# Nanobody design against a bacterial tRNA-specific adenosine deaminase

Target, bacterial tRNA-specific adenosine deaminase: MTFSVFDKKMMNLAIHEALISVSKNEVPIGSVLTKNNKVLSKGHNLSIEQNDPTAHAEIITIRNACDKINNYRLTGSTLYTTLEPCLMCFGAIINSRVERLVVGALDEENGAPISNREFLNKLDLNHKVEIEVGLYRERCSGILKKFFQEKRSNKKLCPDRGMI

Starting nanobody (numbered sequentially along the chain): QVQLQESGGGLVQPGGSLRLSCAASGFTIDDAMMRWYRQAPGEEREFVAFIWSPFDFINYADSVKGRFTISRDNGKNTLYLQMNSLKPEDTAVYFCVAQLNLRNRSWGQGTQVTVSS

Predicted structure:
């Protein structure tokens, strides 16, 4: 068993953040950052609201945590996120020295650290992140699938996120 | 074919209560993202409340949390907004909004709520 009761509680908070994004018609991704078993910050996707293509849940969460502790390094921290980070967000995770990353659902098309790891193997990354996957995976992926679903007779989910 | 008809607006004193209803036809409200919006004179439309049944998720604007309650009755295909502890700043036309897909929202005609001091 790789996930504690605390991990489950934190991913539930991240899922709540993702659902807030749904209410704002944003891509439903949420994140929570913790250190010493305390929440430092929470965030959700705000790209449309902020007119900022970098305003992903992970970026918002990392920025808010750094601001809260007056430090650009988040050593000893854990980031919980409902969807596998893209290349940009994984870069921010490395740069901020996040120690542990807990991922809900994989993103086969755009996920960097697991789904498309082979493109990272040629890089000499200056920080190693412990990565764990699958905490509430079905619920995390289900939010995305339902959000992108359009009325149809026999079609799968909308391909905007690599689904049919 | 999607139709939304709001009702229940009116004149009420500060501290009073109203219950708005939104009767829906042409679709099942349980299949849509449902919202209440409001618009005060001379202002932009403002988000009030959201309900999304697949995940039993409800969200409110900060200005109405603890005072307003969104709910639905699937049997009557009707969305509700219970408004308690009303303030003059809640004076607005209230709109029911349905979103069945990512591109389009269907709006009702609105119902006037007036909170007079």
């Amino acid at each position: 068993m790789t996930f504690s009761v605390f991990d489950k509680k934190m991913m539930n908070l991240a899922i709540h953040e993702a659902l807030i994004s749904v209410s704002k018609n944003e891509v439903p991704i949420g994140s929570v950052l913790t250190k010493n078993n305390k929440v430092l910050s929470k965030g959700h996707n705000l790209s449309i609201e902020q007119n900022d293509p970098t305003a992903h849940a992970e970026i918002i969460t990392i920025r808010n945590a750094c601001d809260k502790i007056n430090n650009y390094r988040l050593t000893g921290s854990t980031l919980y996120t409902t969807l596998e980070p893209c290349l940009m967000c994984f870069g921010a995770i490395i740069n901020s020295r996040v120690e542990r990353l807990v991922v809900g659902a994989l993103d086969e098309e755009n996920g960097a650290p697991i789904s498309n790891r082979e493109f990272l193997n040629k890089l000499d990354l200056n920080h190693k992140v412990e990565i764990e996957v699958g905490l509430y995976r079905e619920r995390c992926s289900g939010i995305l699938k339902k959000f992108f679903q359009e009325k149809r007779s026999n079609k799968k989910l909308c391909p905007d996120r690599g689904m049919i | 074919q999607v139709q939304l008809q709001e009702s229940g607006g009116g004149l009420v004193q500060p501290g009073g209560s109203l219950r708005l209803s939104c009767a829906a036809s042409g679709f099942t409200i349980d299949d849509a993202m449902m919202r209440w919006y409001r618009q005060a004179p001379g202002e932009e439309r403002e988000f009030v409340a959201f309900i999304w049944s697949p995940f039993d998720f409800i969200n409110y604007a900060d200005s109405v949390k603890g005072r307003f309650t969104i709910s639905r009755d699937n049997g009557k295909n009707t969305l509700y907004l219970q408004m308690n502890s009303l303030k003059p700043e809640d004076t607005a036309v209230y709109f029911c909004v349905a979103q069945l897909n990512l591109r389009n929202r269907s709006w009702g005609q609105g119902t006037q709520v007036t909170v007079s001091s």

All structures and changes in binding described here were computed, not measured.

## Round 1: p.Arg35Phe + p.Asn59Ser

This pair was predicted to impair binding severely. In the starting design, Arg35 (CDR1) hydrogen-bonded to the backbone of target Ser23, and Asn59 (CDR2) bonded to the same serine. Phenylalanine cannot donate such a bond, and serine may be too short to reach. The variant could not be placed reliably on the target and was dropped.

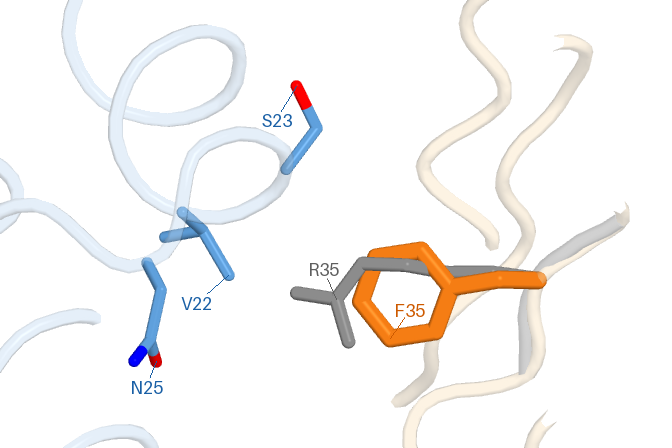
Position 35 is shown with the old arginine in gray, the new phenylalanine in orange, and target Val22, Ser23 and Asn25 in blue. Throughout, dashed lines are the polar contacts of just the one model drawn; the text counts only contacts that most of the models share.

## Round 2: p.Phe55His + p.Gln99Lys + p.Asn101Ala

These mutations were predicted to be highly deleterious. Phe55 (CDR2) had rested against target Leu19, Gly142, Ile143 and Lys146, a largely nonpolar patch that may suit histidine less well. In CDR3, Gln99 had hydrogen-bonded to target Asn25, while Asn101 had no stable partner. No dependable model of the complex emerged.

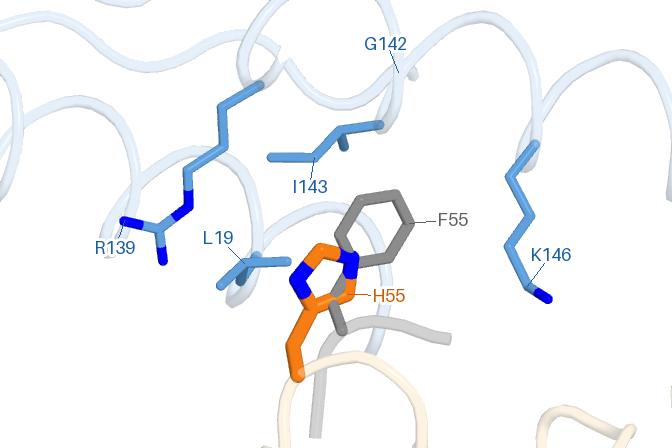
The p.Phe55His site is shown with target Leu19, Gly142, Ile143 and Lys146.

## Round 3: p.Met33Gln + p.Phe50Tyr + p.Pro54Ile

The combination was expected to hurt binding badly. Met33 (CDR1) had grazed target Val22 and Phe147; in CDR2, Phe50 had lain against target Val22 and Ser23, and Pro54 against Lys146. Adding polar groups near the valine may have been costly, but the variant's position was too uncertain to tell.

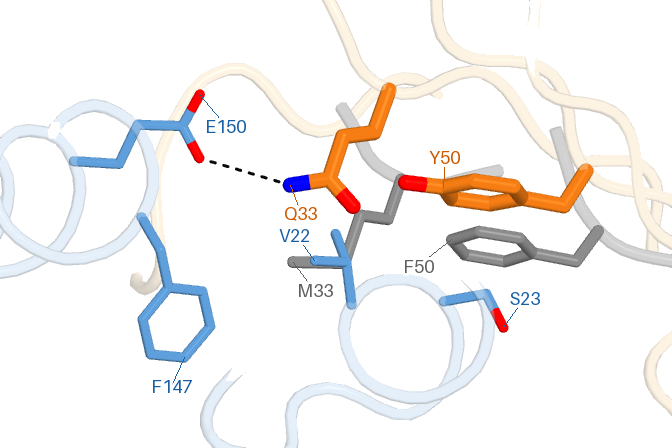
The p.Phe50Tyr and p.Met33Gln sites are drawn with target Val22, Ser23 and Phe147.

## Round 4: p.Pro54Glu + p.Asn101Ser + p.Arg105Ile

Together these were predicted to improve binding. Glu54 kept proline's packing against target Lys146 and added a salt bridge to it. Ser101, unlike the asparagine, lay against target Gln149 and hydrogen-bonded to its backbone. Ile105 (CDR3) lost arginine's faint contact with target Asn25.

Elsewhere, binder Leu102 gained a backbone hydrogen bond with target Phe147, and binder Trp52 exchanged Phe147 for Ile143. The new polar interactions plausibly helped, though none was tested alone. This variant became the working design.

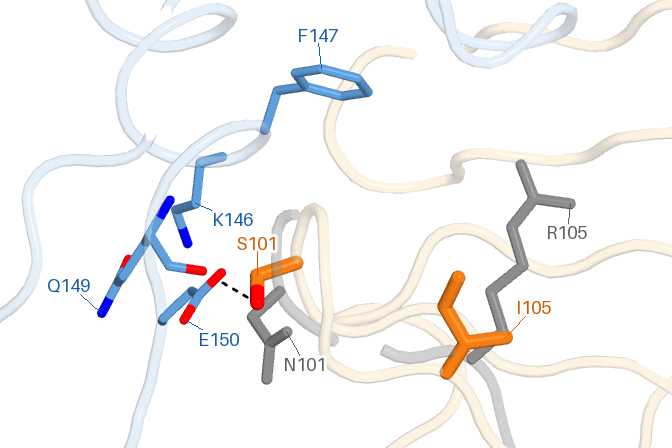
The p.Asn101Ser and p.Arg105Ile sites are shown with target Lys146, Phe147, Gln149 and Glu150.

## Round 5: p.Phe57Lys + p.Ser101Asp + p.Arg103Tyr

This set was predicted to be very damaging. Phe57 (CDR2) had covered target His16, Leu19 and Ile20, a mostly hydrophobic helix face that probably disfavors a charge. Ser101 had bonded to the target's Gln149 backbone, and Arg103 (CDR3) had only brushed Glu150. With no trustworthy placement for the variant, the working design stood.

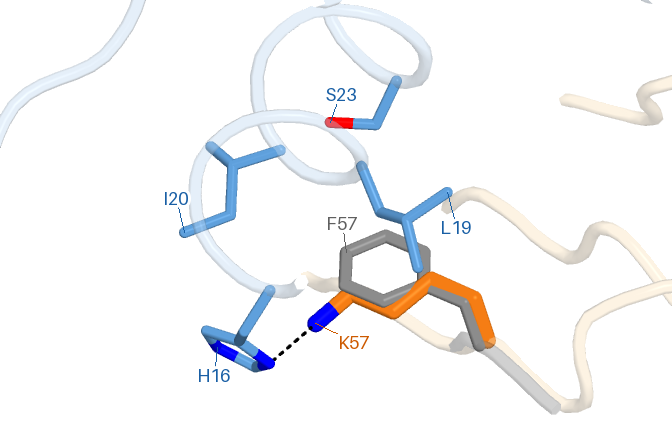
The p.Phe57Lys site appears beside target His16, Leu19 and Ile20.

## Round 6: p.Met33Leu + p.Phe55Gln + p.Leu102Glu

Binding was predicted to be greatly impaired. All the replaced residues had made nonpolar contacts with the target: Met33 with Val22 and Phe147, Phe55 with Leu19, Ile143 and Lys146, and Leu102 with Phe147 and Phe148. Glutamate against aromatic rings was a likely liability, although the complex could not be modelled with confidence.

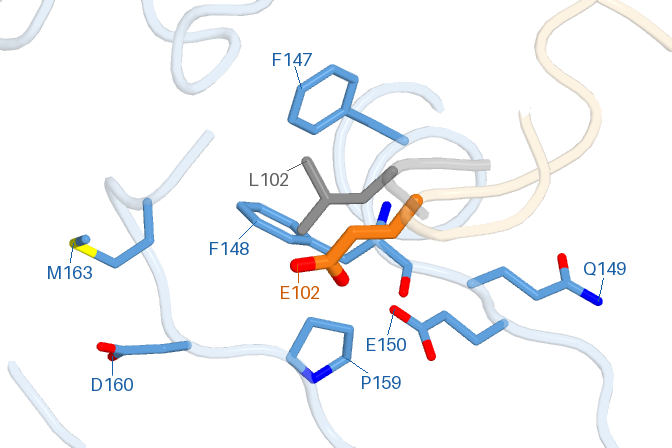
The p.Leu102Glu site is drawn with target Phe147, Phe148, Gln149 and Glu150.

## Round 7: p.Phe57Leu + p.Asn59Arg + p.Arg103Pro

These changes were predicted to be strongly deleterious, and no reliable binding arrangement was found. Leucine offered less surface than Phe57 for the target's Leu19 and Ile20. Arginine may have been too long to reproduce Asn59's bond to target Ser23, and proline at the peripheral position 103 could have constrained CDR3.

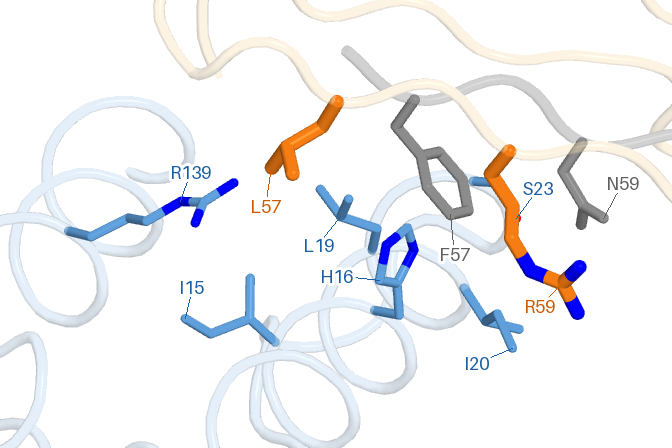
The p.Phe57Leu and p.Asn59Arg sites are shown with target His16, Leu19, Ile20 and Ser23.

## Round 8: p.Leu102Tyr + p.Arg103Leu

The pair was predicted to be beneficial. Tyr102 retained leucine's packing against target Phe147 and Phe148 and the backbone bond to Phe147, and also reached Asn25. An aromatic ring with a polar tip plausibly suited this mixed surface. Leu103 made no lasting contact, while binder Asn104 newly met target Lys151. Both mutations entered the working design.

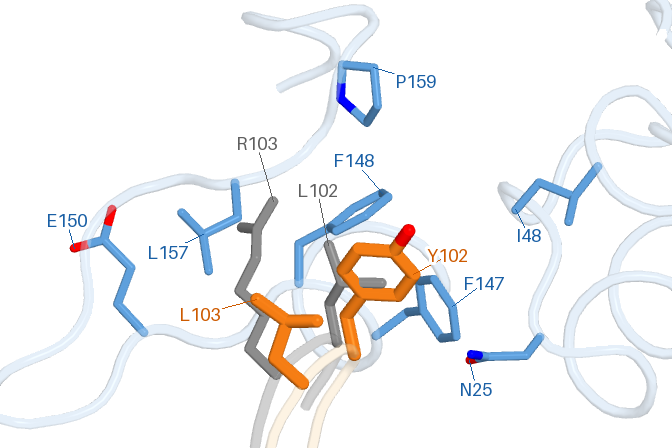
The p.Leu102Tyr and p.Arg103Leu sites appear with target Asn25, Phe147, Phe148 and Glu150.

## Round 9: p.Phe50Asn + p.Phe57Glu + p.Gln99Glu

A large loss of binding was predicted. Polar side chains replaced the rings that had covered target Val22 and Ser23 (Phe50) and His16, Leu19 and Ile20 (Phe57), presumably sacrificing hydrophobic burial. Glutamate also lacked the donor group of Gln99, which had bonded to target Asn25. The variant's placement remained unresolved, and it was discarded.

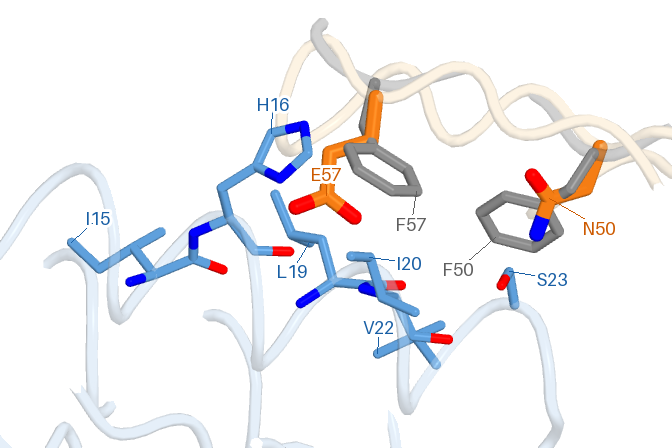
The p.Phe57Glu and p.Phe50Asn sites are drawn with target Leu19, Ile20, Val22 and Ser23.

## Round 10: p.Phe55Leu + p.Ile105Val

These substitutions were expected to hurt considerably. Phe55 had packed against target Leu19, Gly142 and Ile143, with a backbone hydrogen bond to Arg139; Leu55 only skimmed Leu19, Ile143 and Lys146. Val105 lost a marginal contact with target Asn25.

Binder Trp52 also lost target Ile143, Ser101 its bond to Gln149, and Asn104 its contact with Lys151. In this setting, the smaller side chains appeared to loosen the wider interface.

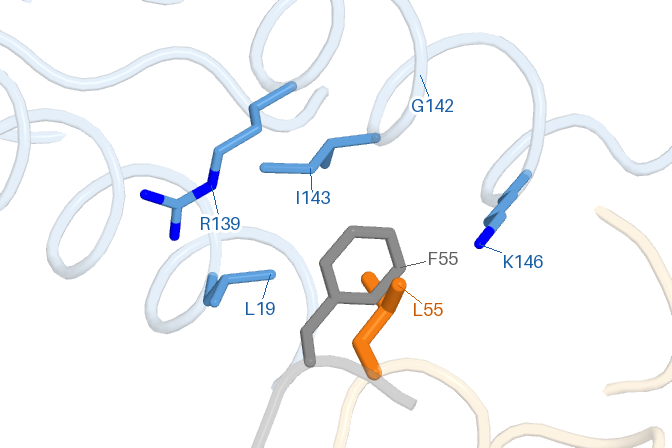
The p.Phe55Leu site is shown with target Leu19, Arg139, Gly142, Ile143 and Lys146.

## Round 11: p.Arg35Gln + p.Phe57Tyr

This pair was predicted to be severely damaging. Arg35 had hydrogen-bonded to the backbone of target Val22 and Ser23, which the shorter glutamine might not reach. Tyrosine added a hydroxyl to the ring facing target Leu19 and Ile20. No credible complex was obtained, and either mutation could have been responsible.

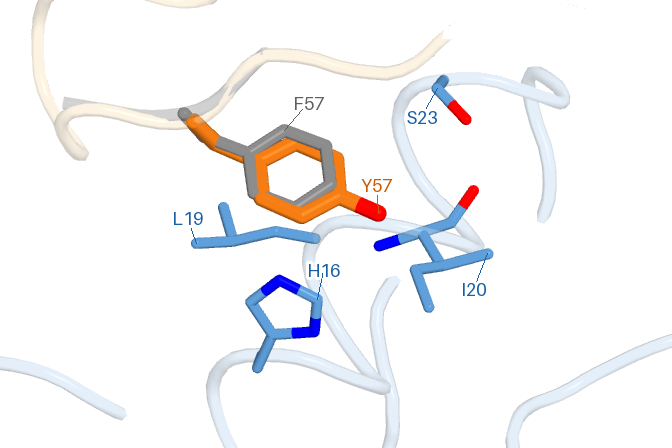
The p.Phe57Tyr site appears with target His16, Leu19, Ile20 and Ser23.

## Round 12: p.Asp31Gln + p.Gln99Leu

The two mutations were predicted to impair binding sharply. Position 31 (CDR1) had no persistent target contact before or after. Leu99 could not make glutamine's hydrogen bond to target Asn25 and merely grazed it, and binder Asn104 lost target Lys151. The missing bond was the most evident explanation.

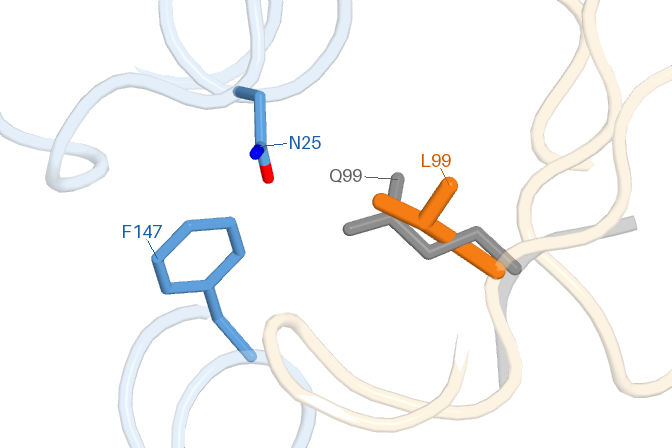
The p.Gln99Leu site is drawn with target Asn25 and Phe147.

## Round 13: p.Phe50Leu + p.Phe55Leu + p.Ser101Gly

The combination was predicted to be advantageous. The binder shifted on the target, with Leu50 still against Val22 and Ser23 and Leu55 now against Lys146 instead of Leu19, Gly142 and Ile143. Gly101 gave up serine's bond to target Gln149, and position 55 its bond to Arg139.

Framework Phe47 gained target Ser23 and Lys24, and binder Trp52 regained Phe147. Meanwhile, binder Met33 lost target Val22, Phe57 lost His16, and Tyr102 lost its backbone bond to Phe147. Since Leu55 had also featured in round 10, its effect probably depended on the accompanying mutations and the new seating. All three were carried into the working design.

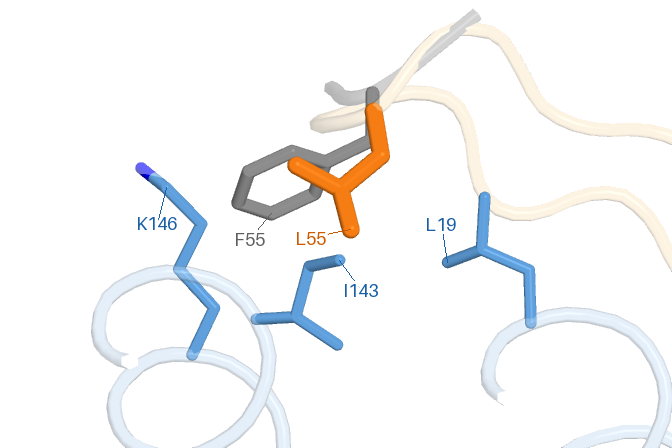
The p.Phe55Leu site is shown with target Leu19, Ile143 and Lys146.

## Round 14: p.Gly26Lys + p.Leu55Pro + p.Leu100Phe

These mutations were predicted to be highly deleterious. Gly26 (CDR1) and Leu100 (CDR3) had made backbone hydrogen bonds with target Asn154 and Lys151, respectively, and Leu100 had also packed against that lysine. Bulkier residues may have disturbed these pairings, while proline replaced the leucine on target Lys146. The variant could not be positioned with confidence.

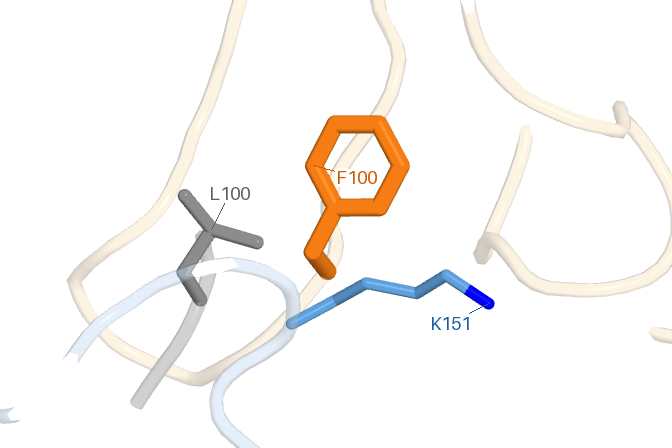
The p.Leu100Phe site appears beside target Lys151.

## Round 15: p.Leu50Phe + p.Glu54Pro + p.Ile105Gln

This set, which restored two starting residues, was expected to hurt binding greatly. Phe50 kept the contacts with target Val22 and Ser23, and position 105 still only brushed Asn25. Pro54 touched target Lys146 but lacked glutamate's salt bridge, by then made with Lys151.

The binder moved, so that Phe47 lost target Ser23 and Lys24 and Leu55 traded Lys146 for Leu19. Recovered contacts with target Val22 and His16 apparently did not compensate.

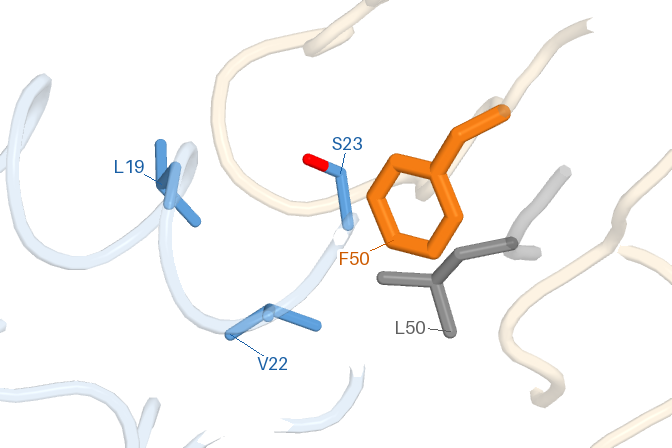
The p.Leu50Phe site is drawn with target Leu19, Val22 and Ser23.

## Round 16: p.Glu54Leu + p.Tyr102Trp

The pair was predicted to be very damaging. Leu54 lay against target Ile143, giving up Lys146 and the salt bridge to Lys151. Trp102 kept target Phe147 and Phe148 and added Val27, but the binder shifted: Arg35 lost its bond to target Ser23, Phe47 lost Lys24, and Leu55 moved from Lys146 to Arg139. The lost polar interactions probably outweighed the added packing, and the working design was unchanged.

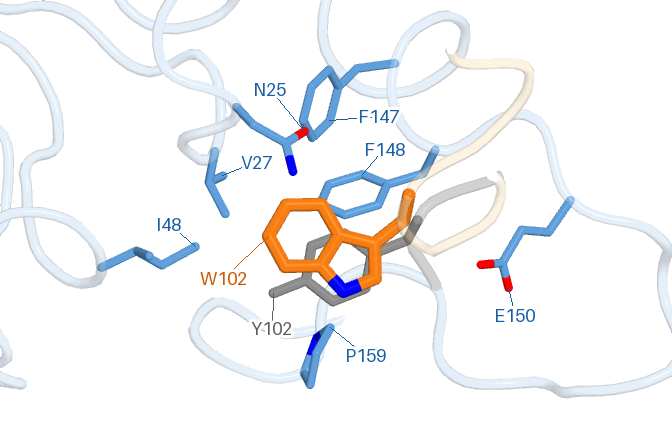
The p.Tyr102Trp site is shown with target Asn25, Val27, Phe147 and Phe148.

## The best design

The round 13 design was best overall, with a confidently modelled interface and predicted binding far better than at the start. It carried p.Phe50Leu + p.Pro54Glu + p.Phe55Leu + p.Asn101Gly + p.Leu102Tyr + p.Arg103Leu + p.Arg105Ile.

Final sequence: QVQLQESGGGLVQPGGSLRLSCAASGFTIDDAMMRWYRQAPGEEREFVALIWSELDFINYADSVKGRFTISRDNGKNTLYLQMNSLKPEDTAVYFCVAQLGYLNISWGQGTQVTVSS

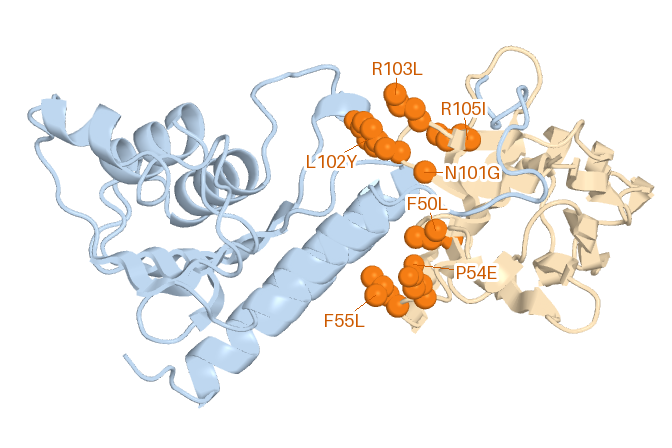
The final complex is shown with the target in pale blue, the binder in pale orange, and side chains that differ from the start as orange spheres.

## What the target wants from a binder

The predictions favored hydrophobic cover for the target's helices: binder Phe57 on Leu19 and Ile20, Leu50 on Val22 and Ser23, Trp52 across Leu19, Val22, Lys146 and Phe147, and Tyr102 on Phe147 and Phe148. Binder Met33, Phe47 and Leu55 extended this packing.

Around that core, they favored polar side chains of suitable reach: Arg35 for the target's Val22 and Ser23 backbone, Asn59 for Ser23, Gln99 for Asn25, and an acidic residue at binder position 54 for Lys146 or Lys151. Binder Gly26, Leu100 and Asn104 hydrogen-bonded to the target loop spanning Glu150 to Asn154.

The predictions disfavored charged or strongly polar residues at the hydrophobic positions, loss of Glu54, and every tested replacement of Arg35, Phe57, Asn59 or Gln99. Because mutations always came in groups, these preferences remain inferences and, as Leu55 suggested, may depend on the rest of the binder.